The target was an archaeal DUF424 family protein: MYLKIHGKDGKKTVAVCDCELLGRVLFGNGMKLDLKKYAGFYKGEKTQDAALIADALLNADSANLVGERCIKIALEKGFASEENVMHIGGVPHLQIYRFSP

The starting design was an antibody Fv (heavy chain H:, light chain L:, each numbered sequentially; residues without a prefix are the target's): VH: DVQLQESGPSLVKPSQTLSLTCSVTGDSYDFEYWSWIRKFPGNRLEYMGFVLVDMMTFYNPSLKSRISITRDTSKNQYYLDLNSVTTEDTATYYCANTKLSYWGQGTLVTVSA VL: DIVLTQSPATLSVTPGNSVSLSCRASQSVSKRLHWYQQKSHESPRLLIKYASEPMSGIPSRFSGSGSGTDFTLSINSVETEDFGMYFCQQSKNYPLTFGGGTKLEIK

Predicted complex (target, then binder):
């Protein structure tokens, strides 16, 4: 999994992507997900450590996740529910927003 | 606070491209879905699609590939292009955030010869 | 697409009376059903999210209920400022879809 933390104007956005998905352009059901053009958004630290991913998500103002492995971590730790997950060409995608302290 | 404002022409001729801008100000997330919705005469609402930083898009199949939603990353602006318009595309056009909890004021676009 | 059917199309009410607006989905949307108010010349205003969760600042006379396919928006003791259009919207599947609306008008 790739983990990258973005900071702007005092807000943190966490990007997580299963490694095998970078460089792909996915299509399905009227949706397009371009992981080729936007590979740099996700491509940060490479890790398999679920605790590291969970800690990053805990401290994030928003998160953007692509792939079964990284999203399974978010669901199991209670950051989102399966109903929040979209599928594009069989690949899961998840947005998380945290606005309330 | 997030504020959204649509801008663009109020009159477009049939067969032309309808082009609108959504300007976003205030506290927004860089990686948020930005949506376009239109309201026809007679109060029917149609969800048109969204963009997430040019990385991800959704376009309603009802628009038959006439739609494009794009972003200018330098200006915090989102664009709607609707090709080959007819009088049936006359509607009030809104931009909105992911949860459809913040809406622009809307802009009426009339398609007429 | 998930079709949302709102009934009645028009609801005439005397201020002070209570009303219920119905939204029926063509398939289950779980609790991913939201209610909007739109007054003349205004943008839609989100009232109730996730079937029953009121937005901040919404008067307590508004409440929502339901899950799956059958949903209700209730307005207890209607006030003159409540007249306008009411729409339901589902967020279970794309495209997001809206109901045809219920017009709440003075009797």

Every structure and outcome here came from computational prediction, and nothing was measured in the laboratory.

## Design 1: L:S30H

L:S30H replaced a CDR-L1 serine that hydrogen-bonded to E83, on a target helix. The mutation was predicted to be harmless. Histidine only grazed E83, which suggested that the serine's bond contributed little. The starting sequence remained the working design.

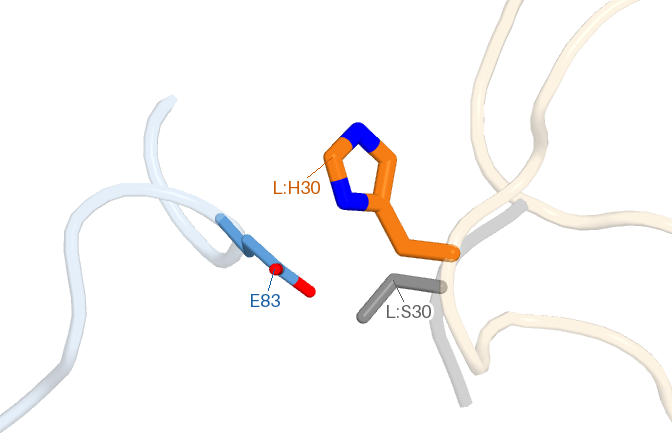
L:S30H beside target E83, with the old side chain in gray, the new one in orange and target residues in blue. The close-ups each come from a single predicted structure, whose polar contacts are dashed; the discussion ignores those that don't recur across predictions.

## Design 2: H:V53A

In CDR-H2, H:V53A shortened a valine that rested against Y38 and made a backbone hydrogen bond to it. Predicted binding was essentially unchanged, and valine stayed. Alanine still lay against Y38, although the hydrogen bond disappeared and H:Y29 lost touch with F99. Neither contact seemed essential.

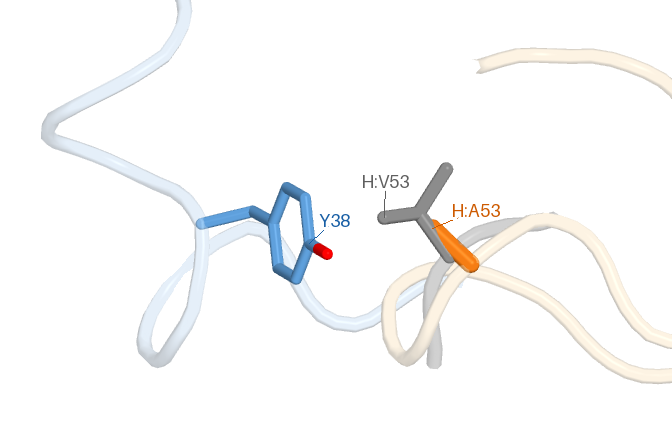
H:V53A with target Y38.

## Design 3: L:S30N

L:S30N put asparagine in place of the serine bonded to E83. This was neither a better nor a poorer predicted binder, and it was not kept. Like histidine, asparagine hardly reached E83, reinforcing the impression that this bond was dispensable.

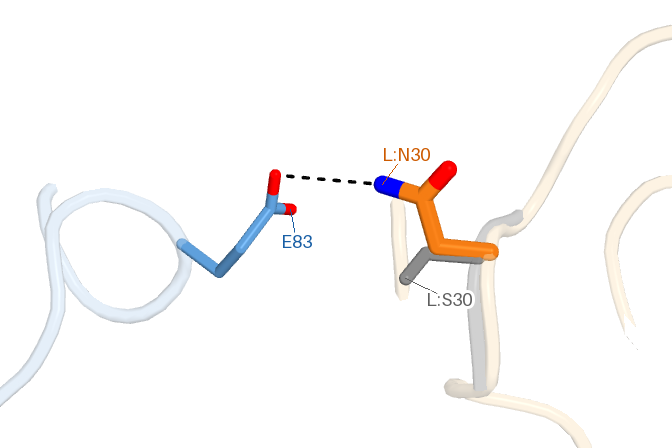
L:S30N with target E83.

## Design 4: H:F50Y, H:T57V and L:S30P

This design combined H:F50Y, H:T57V and L:S30P. In CDR-H2, H:F50 had brushed M86 and H:T57 had bonded backbone to backbone with K32, while L:S30 had its bond to E83.

The result was a far poorer predicted binder and was discarded. The complex could not be modelled reliably, so there were no new contacts to interpret. Proline might have distorted CDR-L1, or the added or removed hydroxyl might have unsettled CDR-H2, but no single mutation could be blamed.

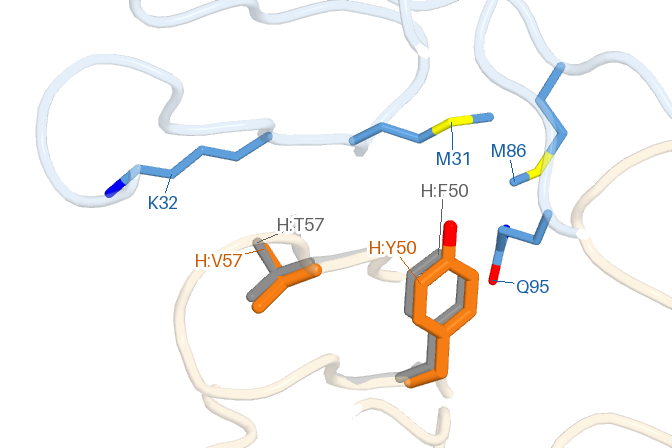
H:T57V and H:F50Y with target M31, K32, M86 and Q95.

## Design 5: L:R32Y

L:R32Y exchanged a CDR-L1 arginine lying against E83 for tyrosine. It was predicted to be harmful, and arginine stayed. Tyrosine kept the contact and even added a hydrogen bond to E83. A positive charge near this acidic residue may have been worth more than a neutral hydrogen bond.

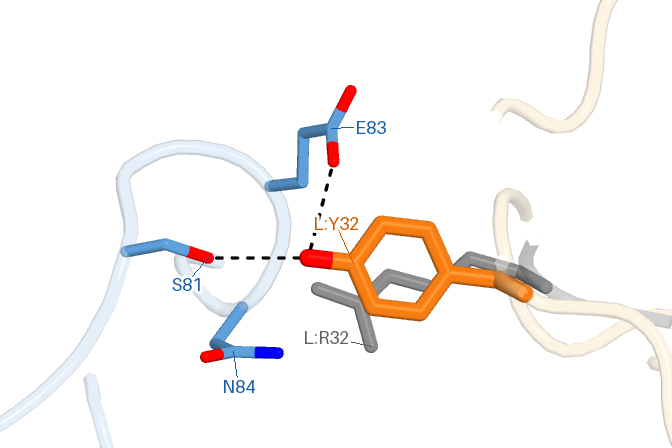
L:R32Y with target S81, E83 and N84.

## Design 6: H:M55G

H:M55G removed the side chain of a CDR-H2 methionine that nestled against L33, Y38 and Y42, and whose backbone bonded to that of D34. The variant was a far better predicted binder and became the working design.

Glycine itself only skimmed K32, L33 and Y38, but its neighbors found new partners. H:V53 and H:D54 both met F41, and H:D54 hydrogen-bonded to Y42. Meanwhile H:Y29 lost D61 and F99, and H:Y33 lost its bond to H93. Glycine adds no bulk and allows backbone angles that other residues resist, so it probably let the loop settle more comfortably against the helix carrying F41 and Y42.

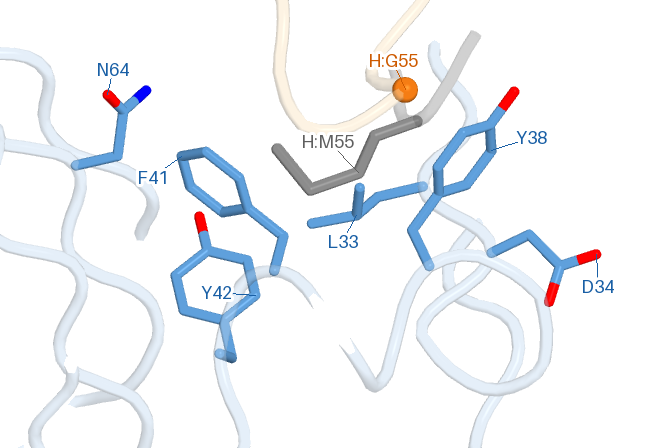
H:M55G with target L33, D34, Y38, F41, Y42 and N64.

## Design 7: H:S28Y, H:F50L and H:V53I

H:S28Y, H:F50L and H:V53I were made together. In the working design, H:S28 of CDR-H1 hydrogen-bonded to K11, H:F50 leaned on M86, and H:V53 touched F41. The combination was predicted to be harmful and was dropped.

Isoleucine held on to F41, but neither H:Y28 nor H:L50 engaged the target consistently. H:Y33 traded M86 for Y97, H:F31 lost its backbone bond to Q95, and H:M56 lost H93. Weaker packing around M86 was a plausible cause, though the mutations' effects could not be separated.

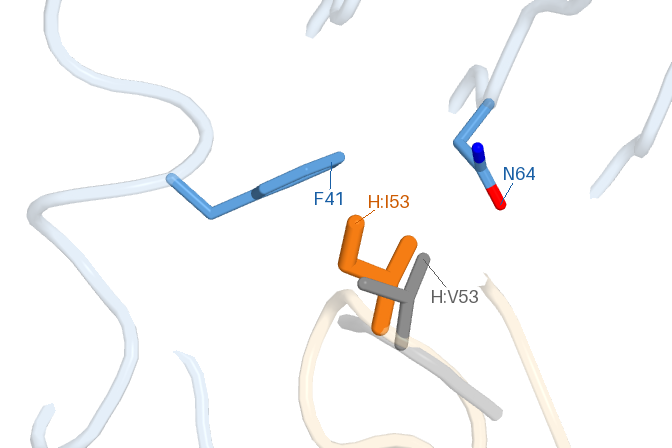
H:V53I with target F41 and N64.

## Design 8: H:G55L

H:G55L placed a hydrophobic side chain where glycine had only lightly touched K32, L33 and Y38. This gave a poorer predicted binder, so glycine remained.

Leucine recreated methionine's contacts with L33, Y38 and Y42, along with the backbone bond to D34. H:V53 and H:D54 left F41 for Y38, and H:D54 picked up K37 while losing its bond to Y42. A bulky residue here apparently made good local contacts at the expense of the loop's overall fit.

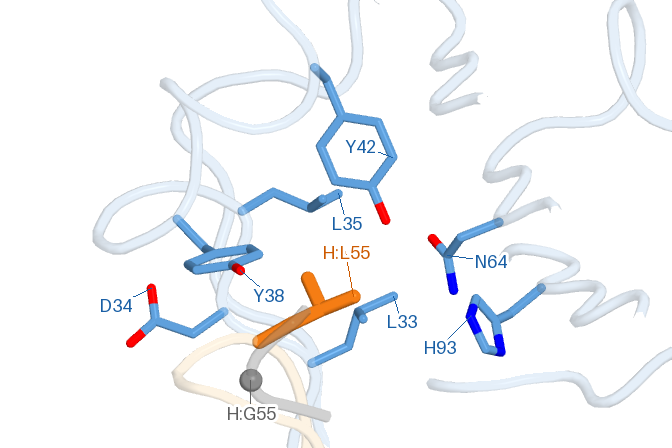
H:G55L with target L33, D34, L35, Y38, Y42, N64 and H93.

## Design 9: H:F58P

H:F58P replaced a CDR-H2 phenylalanine that covered G30 and M31. The mutation was predicted to be very harmful and was rejected.

Proline retained only M31. H:F50 gained M31 and H:Y59 gained F27 and K32, but H:Y33 lost M86 and L:R32 came away from E83. H:F58 sat between H:T57 and H:Y59, which paired with the target's backbone in the starting design. Proline lacks an amide hydrogen and fits poorly in strands, so it may have strained this segment as well as removing a broad aromatic surface.

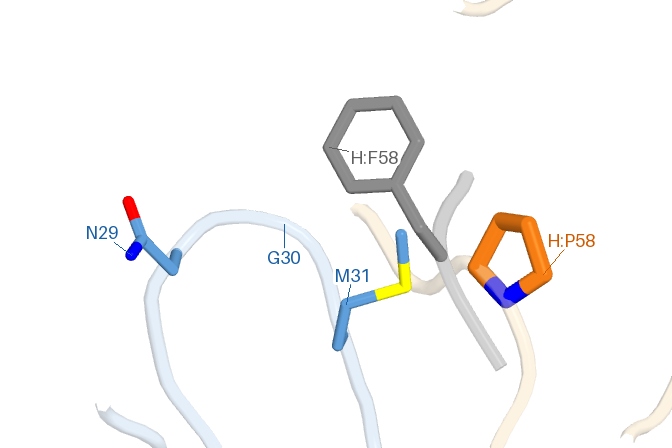
H:F58P with target N29, G30 and M31.

## Design 10: H:F31W, H:D54Y and H:T57R

This design carried H:F31W, H:D54Y and H:T57R. H:F31, in CDR-H1, had touched S62 and made a backbone bond to Q95. H:D54 had lain against F41 and Y42 and hydrogen-bonded to Y42 and H93, while H:T57 had paired with the K32 backbone. Together the mutations made a much poorer predicted binder, and none was kept.

Tryptophan scarcely reached Q95. Tyrosine kept F41 and made a backbone bond to Y42 but lost H93. Arginine preserved the backbone pairing while bringing its positive charge close to that of K32. Elsewhere, H:V53 lost F41 and H:F50 gained M31. Both charge repulsion and the loss of aspartate's polar contacts could have contributed.

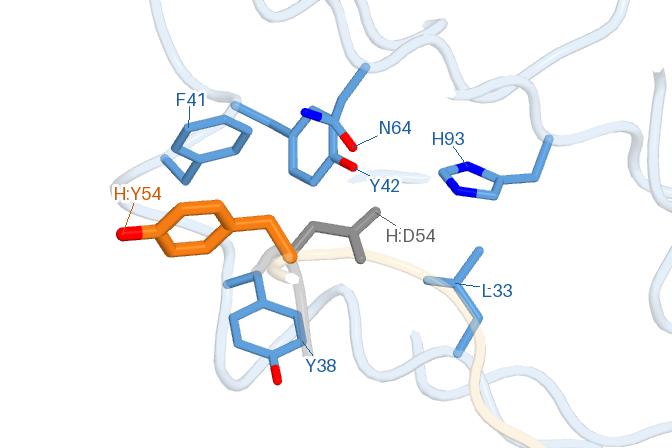
H:D54Y with target L33, Y38, F41, Y42, N64 and H93.

## Design 11: H:T57W

H:T57W enlarged the threonine whose backbone paired with K32. It was predicted to be harmful, and threonine stayed. The pairing survived and tryptophan added contact with K32, so the contacts did not explain the decline. Threonine's natural preference for strand conformations may have mattered.

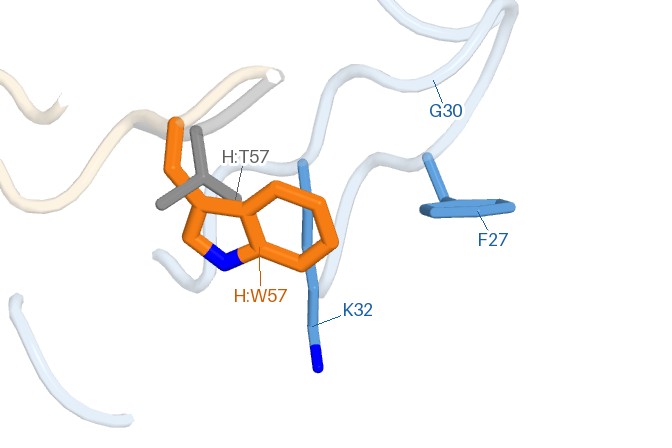
H:T57W with target F27, G30 and K32.

## Design 12: H:E32D

H:E32D shortened a CDR-H1 glutamate that made only glancing contact with Q95 and Y97. The change was predicted to be harmless but was not adopted. Aspartate formed a hydrogen bond to S62, perhaps gaining little because both groups had to give up bonds to water.

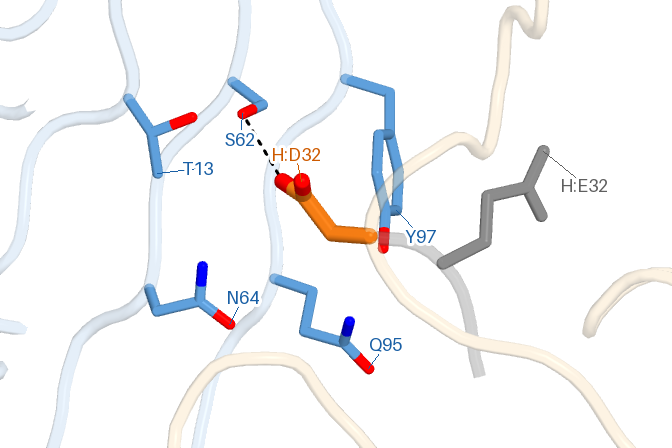
H:E32D with target T13, S62, N64, Q95 and Y97.

## Design 13: H:M56F

H:M56F altered a CDR-H2 methionine surrounded by M31, L33, M86, I88 and H93, a largely hydrophobic patch on the target's strands. The variant was a better predicted binder and became the working design.

Phenylalanine contacted M31, M86, I88 and H93, while the L33 contact dropped out in this model and L:R32 no longer lay against E83. Since no new partner appeared, the benefit probably came from fit: a rigid ring can fill a hydrophobic hollow while giving up less freedom than flexible methionine.

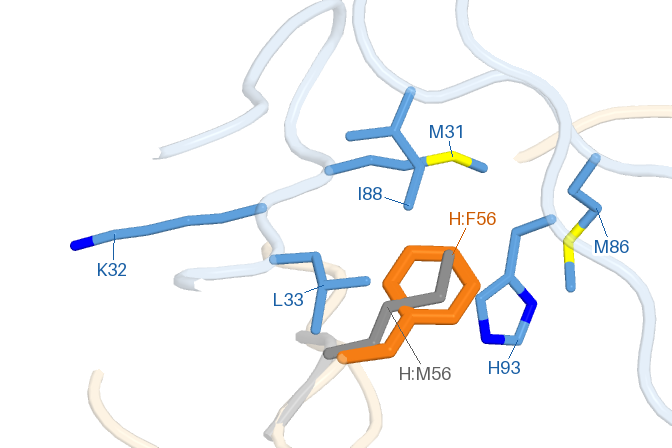
H:M56F with target M31, K32, L33, M86, I88 and H93.

## Design 14: H:K99R

In CDR-H3, H:K99R replaced a lysine that hydrogen-bonded to target S100. The swap was predicted to be neutral, and the working design kept lysine. Arginine lost that bond and just brushed P101, suggesting that neither residue contributed much in this setting.

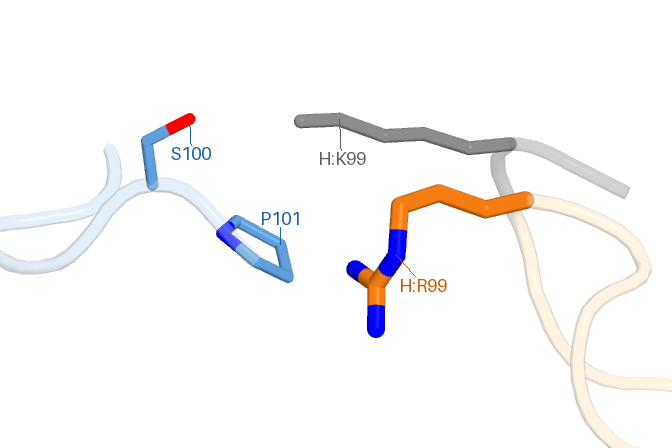
H:K99R with target S100 and P101.

## Design 15: H:G55L

H:G55L was now tested alongside H:F56, again replacing a glycine in faint contact with K32, L33 and Y38. It was predicted to be strongly harmful, and glycine was retained.

Leucine once more met L33, Y38 and Y42 and bonded to the D34 backbone. This time the other changes appeared in CDR-H1. H:D27 formed a salt bridge with K11, H:S28 made a backbone bond to it, H:Y29 moved from K11 to S62, and H:F31 lost S62 and Y97. The knock-on effects differed from design 8, but both were consistent with bulk at H:55 shifting how the antibody sat.

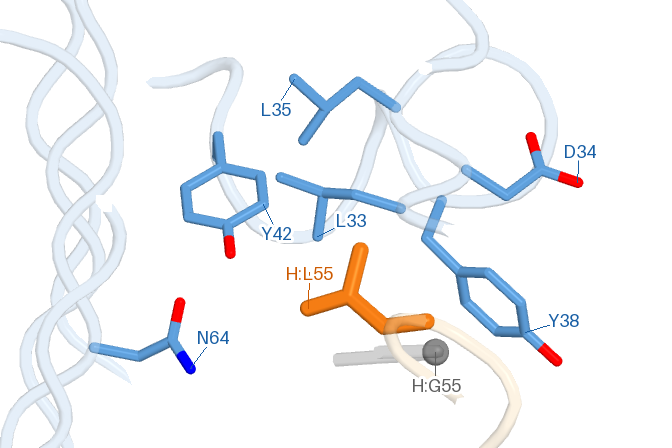
H:G55L with target L33, D34, L35, Y38, Y42 and N64.

## Design 16: H:D30Y, H:Y33N and H:K99R

H:D30Y and H:Y33N in CDR-H1 were combined with H:K99R. H:D30, salt-bridged to K8 at the start, by now had no consistent partner. H:Y33 rested against M86 and Q95, and H:K99 bonded to S100. The set was predicted to be helpful, and all of it entered the working design.

H:Y30 lay against K8, and H:N33 hydrogen-bonded to Q95 and Y97. H:R99 contacted Y97 and P101 and bonded to the backbone of target F99. Nearby, H:T98 gained a bond to Y97 and H:S101 reached P101, while H:F31 left S62, Q95 and Y97 for T13.

The smaller asparagine may have let CDR-H3 approach the target's C-terminal end. Because H:K99R alone had been neutral, the gain probably required at least one CDR-H1 mutation, but the credit could not be divided further.

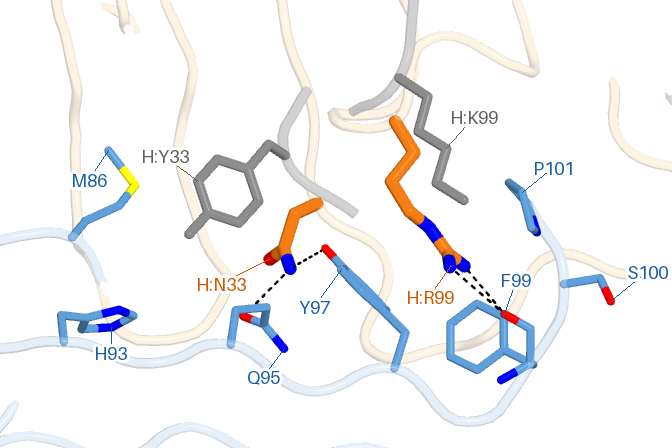
H:Y33N and H:K99R with target M86, H93, Q95, Y97, F99, S100 and P101.

## Design 17: H:F31Y

H:F31Y added a hydroxyl to the ring that now sat against H6 and T13. Predicted binding hardly moved, and phenylalanine stayed. Tyrosine contacted K11 instead, and L:K49 gained a hydrogen bond to the P101 backbone. These changes apparently offset one another.

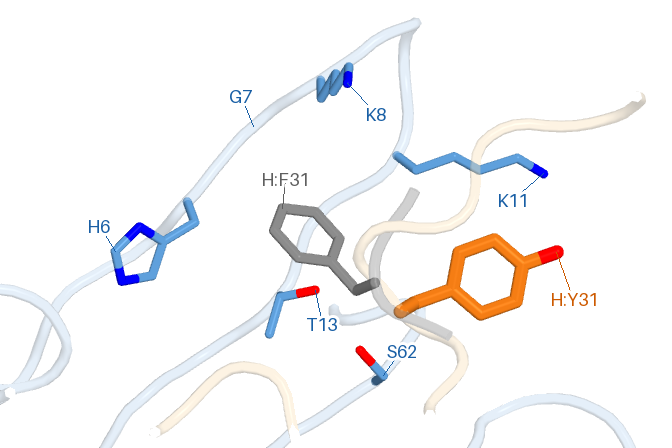
H:F31Y with target H6, G7, K8, K11, T13 and S62.

## The final design

Design 16 was the best overall, carrying H:D30Y, H:Y33N, H:M55G, H:M56F and H:K99R. It was a far better predicted binder than the starting design, with a confidently modelled interface.

Its sequence was: VH: DVQLQESGPSLVKPSQTLSLTCSVTGDSYYFENWSWIRKFPGNRLEYMGFVLVDGFTFYNPSLKSRISITRDTSKNQYYLDLNSVTTEDTATYYCANTRLSYWGQGTLVTVSA VL: DIVLTQSPATLSVTPGNSVSLSCRASQSVSKRLHWYQQKSHESPRLLIKYASEPMSGIPSRFSGSGSGTDFTLSINSVETEDFGMYFCQQSKNYPLTFGGGTKLEIK

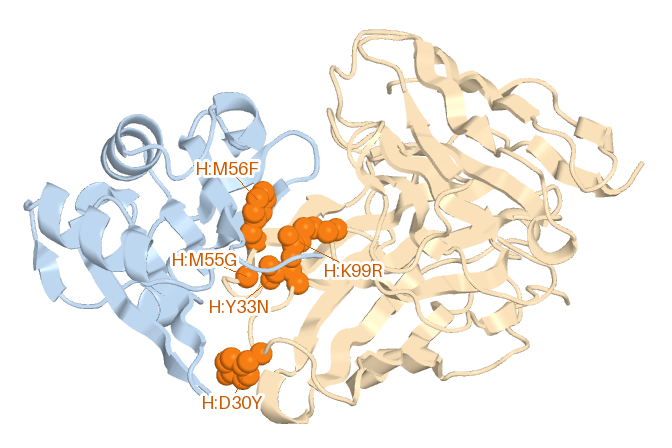
The final complex, with the target in pale blue, the binder in pale orange and the side chains that differ from the start as orange spheres.

## What the predictions favored

CDR-H2 carried much of the modelled interface. The predictions favored glycine at H:55 and phenylalanine at H:56, the latter among M31, L33, M86, I88 and H93 in the final model. Beside them, H:V53 met F41, and the small acidic H:D54 bonded to Y42 and H93, although its importance was never tested alone. H:T57 and H:Y59 paired with the backbone of K32 and G30, while the rings of H:F58 and H:F50 covered M31 and M86.

Around Q95, Y97 and the target's C-terminal end, the predictions favored the polar pair H:N33 and H:R99, together with an aromatic H:Y30 against K8, a benefit seen only as a set. Near E83 they preferred the positive L:R32 to tyrosine. L:30 accepted serine, histidine or asparagine, H:31 phenylalanine or tyrosine, and H:32 either acidic residue.

The predictions argued against methionine or leucine at H:55, tryptophan at H:57 and proline at H:58, and less certainly against a positive charge beside K32. Extra contacts at a mutated residue were a poor guide on their own, and the fit of the whole loop appeared to matter more.